# A minibinder against a DUF4097 beta strand repeat protein

The target was a DUF4097 family beta strand repeat-containing protein from Gammaproteobacteria.

Target sequence: MRIQQRRGERMQIKTKDGQININGRVFKGTHITIRDGEIIVDGVIQDGDPLSDLNVTIHGDVERIETTAGKVTANRAGSIRTKSGDVECGDVSGDVKTMSGDIECGAVGGGVETMSGDIRHR

Starting binder: EKFKLPLSEEGPQEVKVDGNKYVKVALMMLDSLVMVFFILPSGKRFFVDYELDEGEFYVVDKKNKPVTSVEVNVEYDPKTEEFEFDIEDLN

This is the structural model for those sequences.
Amino acid sequence: MRIQQRRGERMQIKTKDGQININGRVFKGTHITIRDGEIIVDGVIQDGDPLSDLNVTIHGDVERIETTAGKVTANRAGSIRTKSGDVECGDVSGDVKTMSGDIECGAVGGGVETMSGDIRHR
Amino acid sequence: EKFKLPLSEEGPQEVKVDGNKYVKVALMMLDSLVMVFFILPSGKRFFVDYELDEGEFYVVDKKNKPVTSVEVNVEYDPKTEEFEFDIEDLN
């Protein structure tokens, strides 16, 4: 058995346009990747200390939210997939999936799938 | 207990292990990170996070903390695109 602890949270978020707040820092871009505490916006690595306990707010609509952990708040979404991260948003036009994270959203146009997380939707 | 799992983002499924016992499993990918969620017959729940780029894996709970109540070995064969898991419940 390999006993290692990987501490980095991962997120991939695709927006149409808008302002993204990550732990109080403001970014502008459409493709946001967070890996091992490092923020990458539209392929450009951002300066700063490594981040943990991610709390991300997108001021606008998102096409896709994919997370391992942390919290994401957005307006409307295209699709949501999370391992154990939490998501709060409005209507979702496509699918909402979680393994063990909690998702609160509006109406869901696609499928809703969870293994042990809670999905609350209208 | 040993079983194979293809690298495929399918929803929850049951994999038969010794006797008539089942392991509930789901797989999700984020970039090169493969996250596999297990529910054992004992009710224990955990993730195996496998990093394809590095060939390393981590056995963690939903808060990303190490899980030591199970023993896990996993190998990935890139030719067949299959994982082979060996999981032992340490009750």

The 91-residue binder laid its sheet against the target's strands and loops. Binder M28, M35, F37, I39 and F47 covered a patch including target K83, M99 and M115, while binder L30 and L33 rested on target R10. Acidic binder residues E9, D31, D49 and E51 formed salt bridges around this patch.

All structures and outcomes here were computed, and none was measured. Each variant was made from, and compared with, the baseline, the best design up to that point.

## L30I/D31E

L30I/D31E was predicted to leave binding about the same. On the binder's third strand, I30 kept leucine's contacts with target E66 and T67 but lost R10 and Q12. In the adjoining loop, E31 traded a salt bridge with target R35 for a hydrogen bond to Q12. Neither mutation was kept.

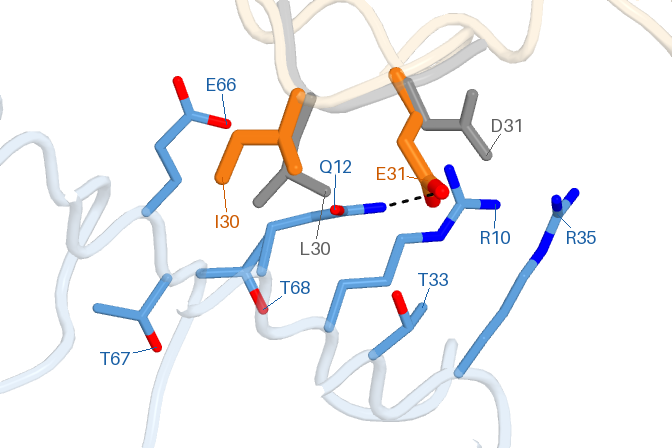
L30I/D31E near target R10, Q12, R35, E66 and T67, with old side chains gray, new ones orange and target residues blue. Each close-up shows one of several predicted models, with close polar atoms joined by dashes; the discussion ignores those that don't recur across predictions.

## S32M

S32M was not expected to alter affinity. The loop serine had only grazed target R10 and R35, and methionine found no lasting partner, so serine stayed.

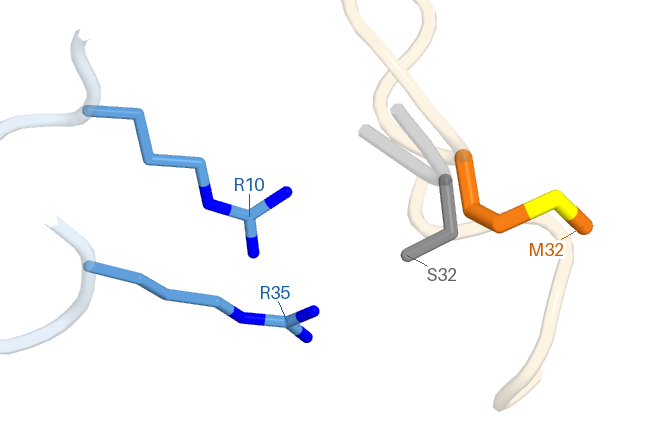
S32M with target R10 and R35.

## F57Y/N64Q

The F57Y/N64Q variant was expected to be a stronger binder. On the sixth strand, Y57 lay against target M1, whereas phenylalanine had touched R2. The longer loop residue Q64 reached target A69 and hydrogen-bonded to K83, which asparagine had only brushed. Although binder D31 lost its salt bridge, the pair became part of the baseline.

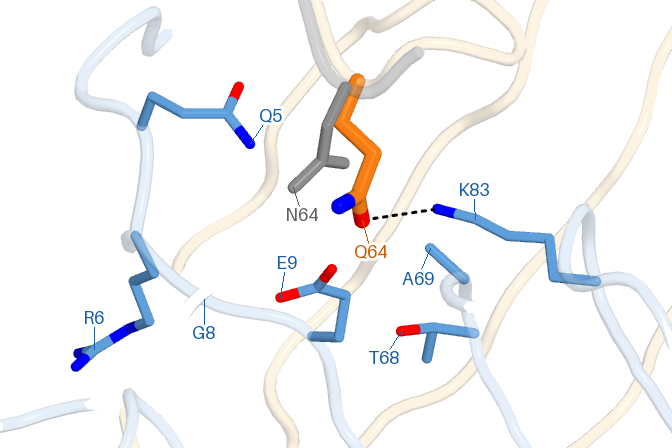
N64Q with target R6, G8, A69 and K83.

## F47V

F47V was predicted to weaken binding. Phenylalanine on the fifth strand had spanned target K83 and M99, but valine reached only K83. Binder A26 and M35 gained contacts that apparently could not replace the ring, and F47 was retained.

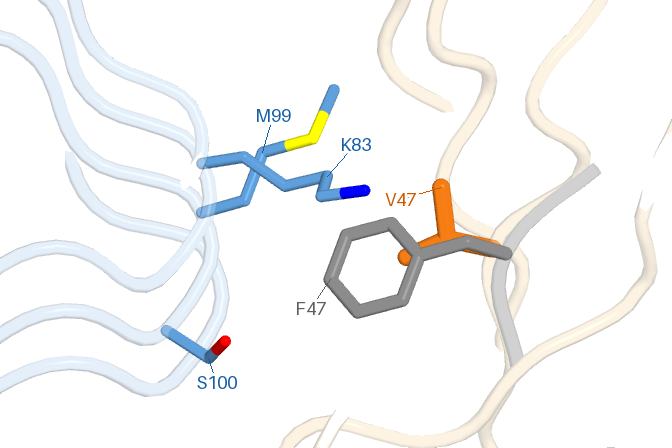
F47V with target K83, M99 and S100.

## F37V/G55P

Together, F37V and G55P were expected to hurt. V37, on the fourth strand, still touched target M99 and M115, and neither residue at binder position 55 held a steady contact. The contacts offered no clear explanation, though valine's smaller size or proline's constraint on the sixth strand may have mattered. Both were dropped.

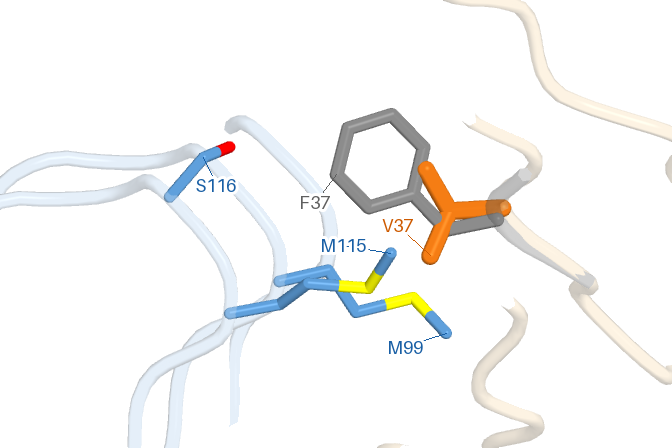
F37V with target M99, M115 and S116.

## E9K/Q64N

Predicted affinity held steady with E9K/Q64N, which was not adopted. Loop residue K9 lost the salt bridge to target R81, but binder E10 took it over. N64 gave up target A69 and K83 with no evident penalty, suggesting that the earlier gain owed more to Y57.

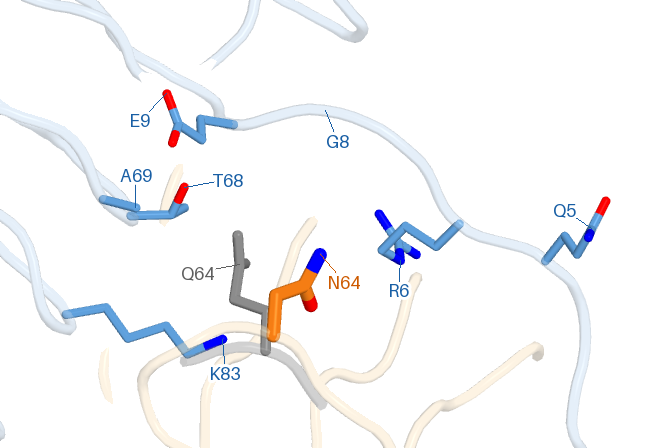
Q64N with target R6, G8, A69 and K83.

## L33D/F37H

L33D/F37H was predicted to bind much more weakly and was discarded. On the fourth strand, D33 replaced packing against target R10 with a salt bridge, while H37 kept target M115 but lost M99. Binder L30, I39 and F47 also shed contacts, and binder D31 ended up near the like charge of target E66. Polar groups probably suited these packing sites poorly, though the mutations' effects could not be separated.

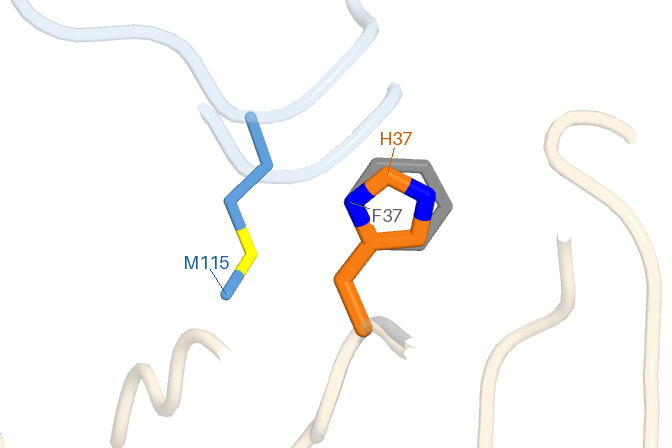
F37H with target M115, the old binder laid onto the new pose.

## L30E

L30E was expected to reduce affinity. Leucine's packing on target R10, Q12, E66 and T67 gave way to a carboxylate close to E66, and binder E9 lost its salt bridge. Isoleucine had been tolerated here, so charge repulsion and lost nonpolar contact were plausible causes. Leucine remained.

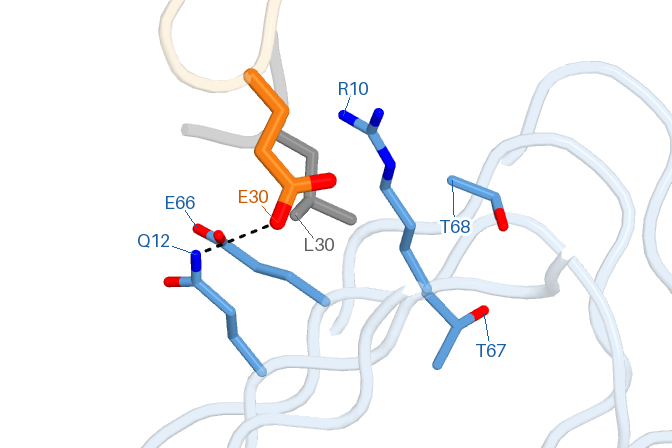
L30E with target R10, Q12, E66 and T67.

## A26V/M29Q

A26V/M29Q, both on the third strand, gave what was expected to be a weaker binder. V26 packed against target M99 and M115, which alanine had scarcely reached, and Q29 preserved the backbone hydrogen bond to target R81. Binder P12 lost target M115, and E10 replaced E9 as the partner of target R81. These shifts did not clearly explain the decline, and the pair was set aside.

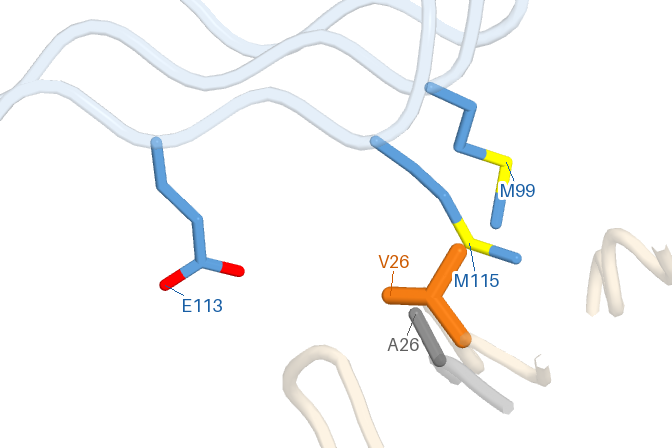
A26V with target M99, E113 and M115.

## Q64S

Q64S made little difference to predicted binding and was not kept. Serine lost target A69 and K83 and merely skimmed Q5, again suggesting that glutamine's hydrogen bond was dispensable.

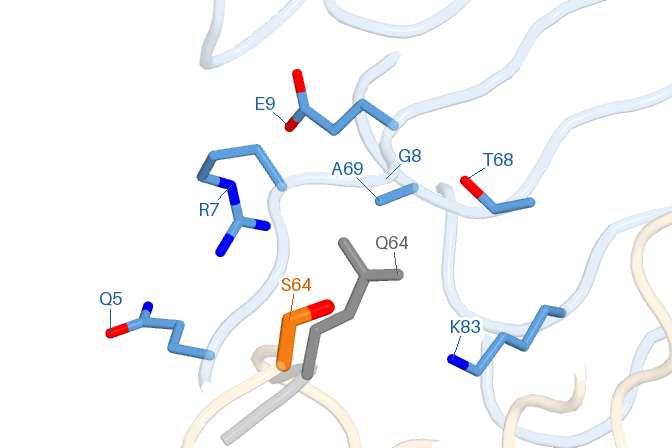
Q64S with target Q5, A69 and K83.

## E9K

On its own, E9K was expected neither to help nor to hurt. The salt bridge to target R81 disappeared, as did contacts from binder P12 to target M115 and from binder M28 to target K97. A bridge from a loop may add little when water competes for both charges. The baseline kept E9.

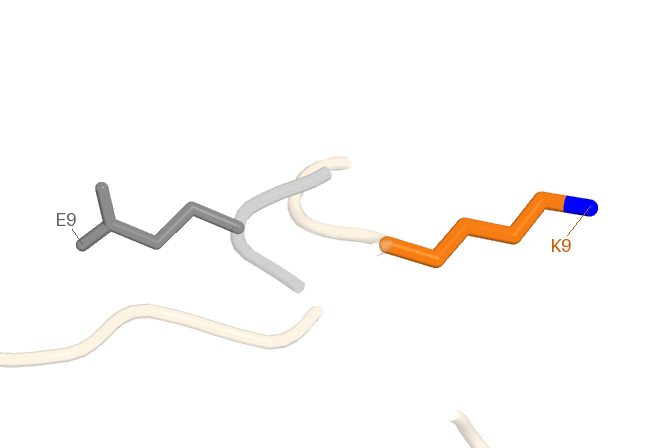
E9K, the old binder laid onto the new pose, with no target residue close enough to draw.

## F37M

F37M was predicted to strengthen binding and was carried forward. Methionine kept the ring's contacts with target M99 and M115 and added S100. Its long, flexible, nonpolar side chain probably fitted between the target's methionines better than a rigid ring, a short valine or a polar histidine.

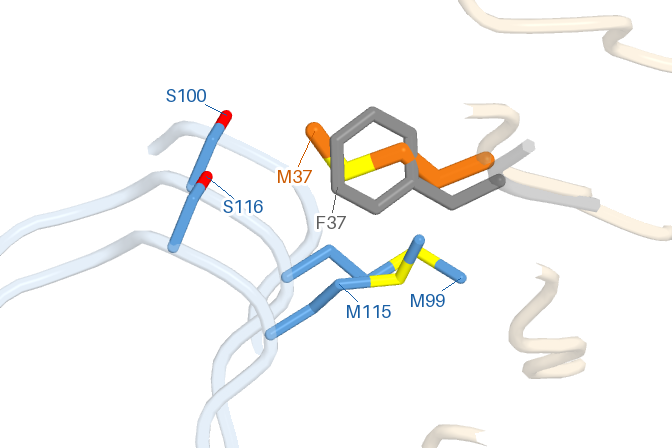
F37M with target M99, S100, M115 and S116.

## L33K

L33K was expected to reduce affinity sharply and was rejected. Leucine had packed against target R10, whereas the lysine variant could not be placed on the target with any confidence. Repulsion from target R10 and R35 may have contributed, but the aspartate-containing variant had also fared badly, pointing to a need for nonpolar packing here.

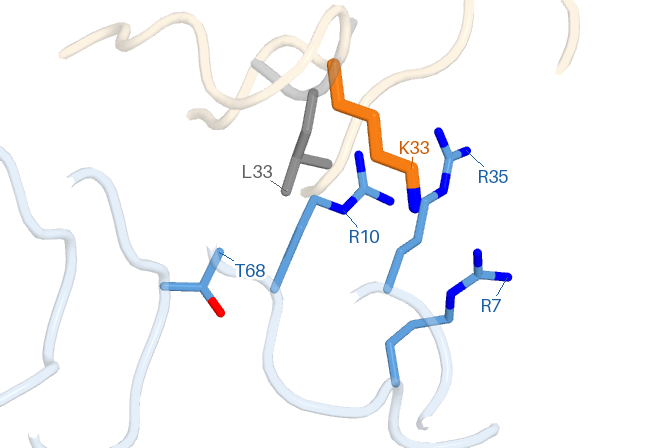
L33K laid onto the earlier design's pose, with target R7, R10, R35 and T68.

## E9L/Q64G

E9L/Q64G was predicted to bind about as tightly as the baseline, which stayed unchanged. L9 made no stable contact in place of the bridge to target R81, and G64 abandoned target A69 and K83, only grazing R6. Both loop positions again appeared permissive.

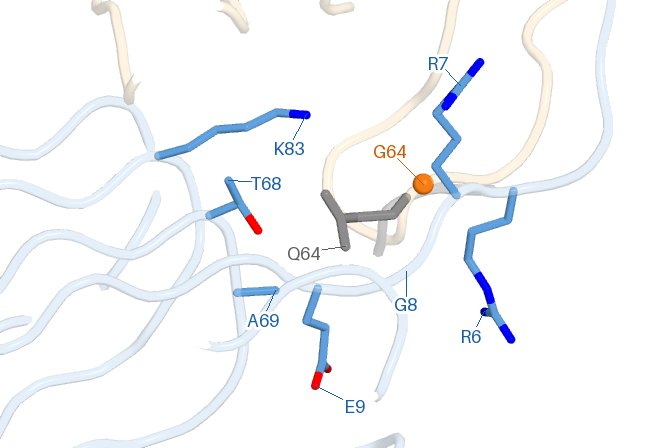
Q64G with target R6, A69 and K83.

## A26D/R45K

A26D/R45K was expected to enhance affinity, and both mutations entered the baseline. Unlike alanine, D26 formed a salt bridge with target K97 and packed on M99 and M115, despite lying near the like charge of E113. On the fifth strand, K45 had only a glancing contact with target S116, as arginine had. The new bridge, absent with valine, was the likeliest explanation, although neither mutation was tested alone.

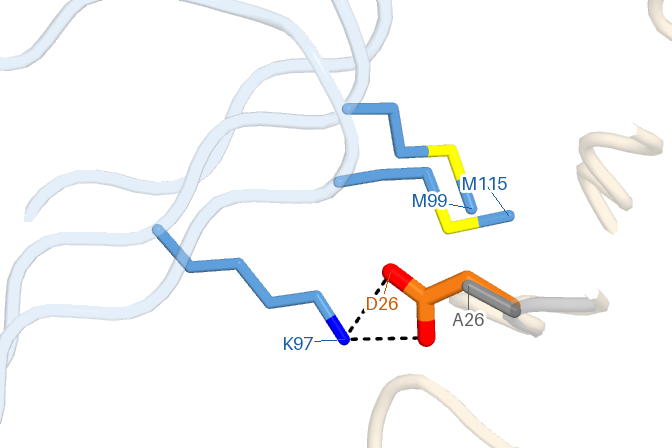
A26D with target K97, M99 and M115.

## P12I/V60I

P12I/V60I left predicted binding essentially unchanged and was not retained. Loop residue I12 covered target E113 and M115 as proline had. On the sixth strand, I60 reached target R6, whereas valine had only brushed K83, and binder E9 lost its salt bridge.

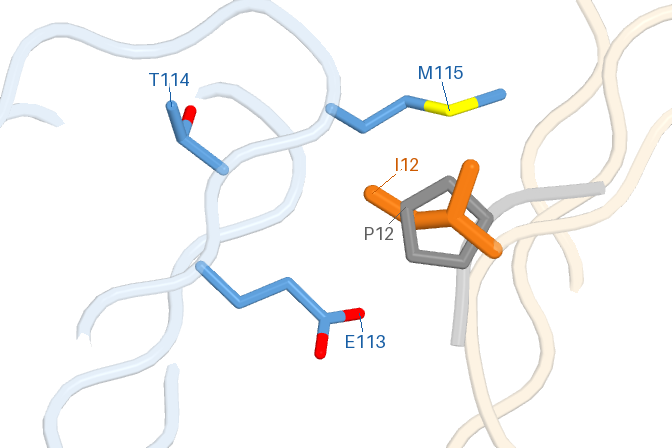
P12I with target E113, T114 and M115.

## The final design and the target's preferences

The best design carried A26D/F37M/R45K/F57Y/N64Q and was predicted to bind much more tightly than the starting binder, with a confidently modelled interface.

Final binder: EKFKLPLSEEGPQEVKVDGNKYVKVDLMMLDSLVMVMFILPSGKKFFVDYELDEGEYYVVDKKQKPVTSVEVNVEYDPKTEEFEFDIEDLN

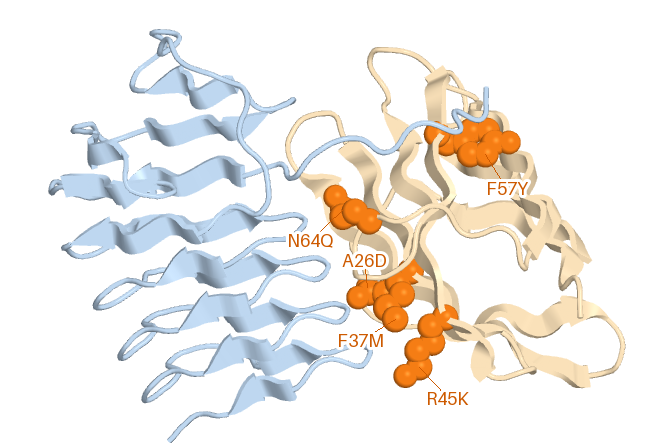
The final complex, with the target pale blue, the binder pale orange and side chains that differ from the start as orange spheres.

The predictions favored nonpolar coverage of target K83, M99 and M115, with flexible methionine at binder position 37 and bulky phenylalanine at 47. They also favored leucine at 33 against target R10, and leucine or isoleucine at 30 against target E66 and T67.

Around this core, the preferred design placed aspartate at 26 beside target K97 and tyrosine at 57, whose backbone hydrogen-bonded to target M1 and I3, though both arrived with partner mutations. Binder M28, M35, I39, D49 and E51 also contributed contacts but were never varied. Loop positions 9, 32 and 64 tolerated the substitutions tried.

The changes to avoid, by these predictions, were a charge at binder position 33, an acid at 30 beside target E66, a small side chain at 47 and, less certainly, valine or histidine at 37.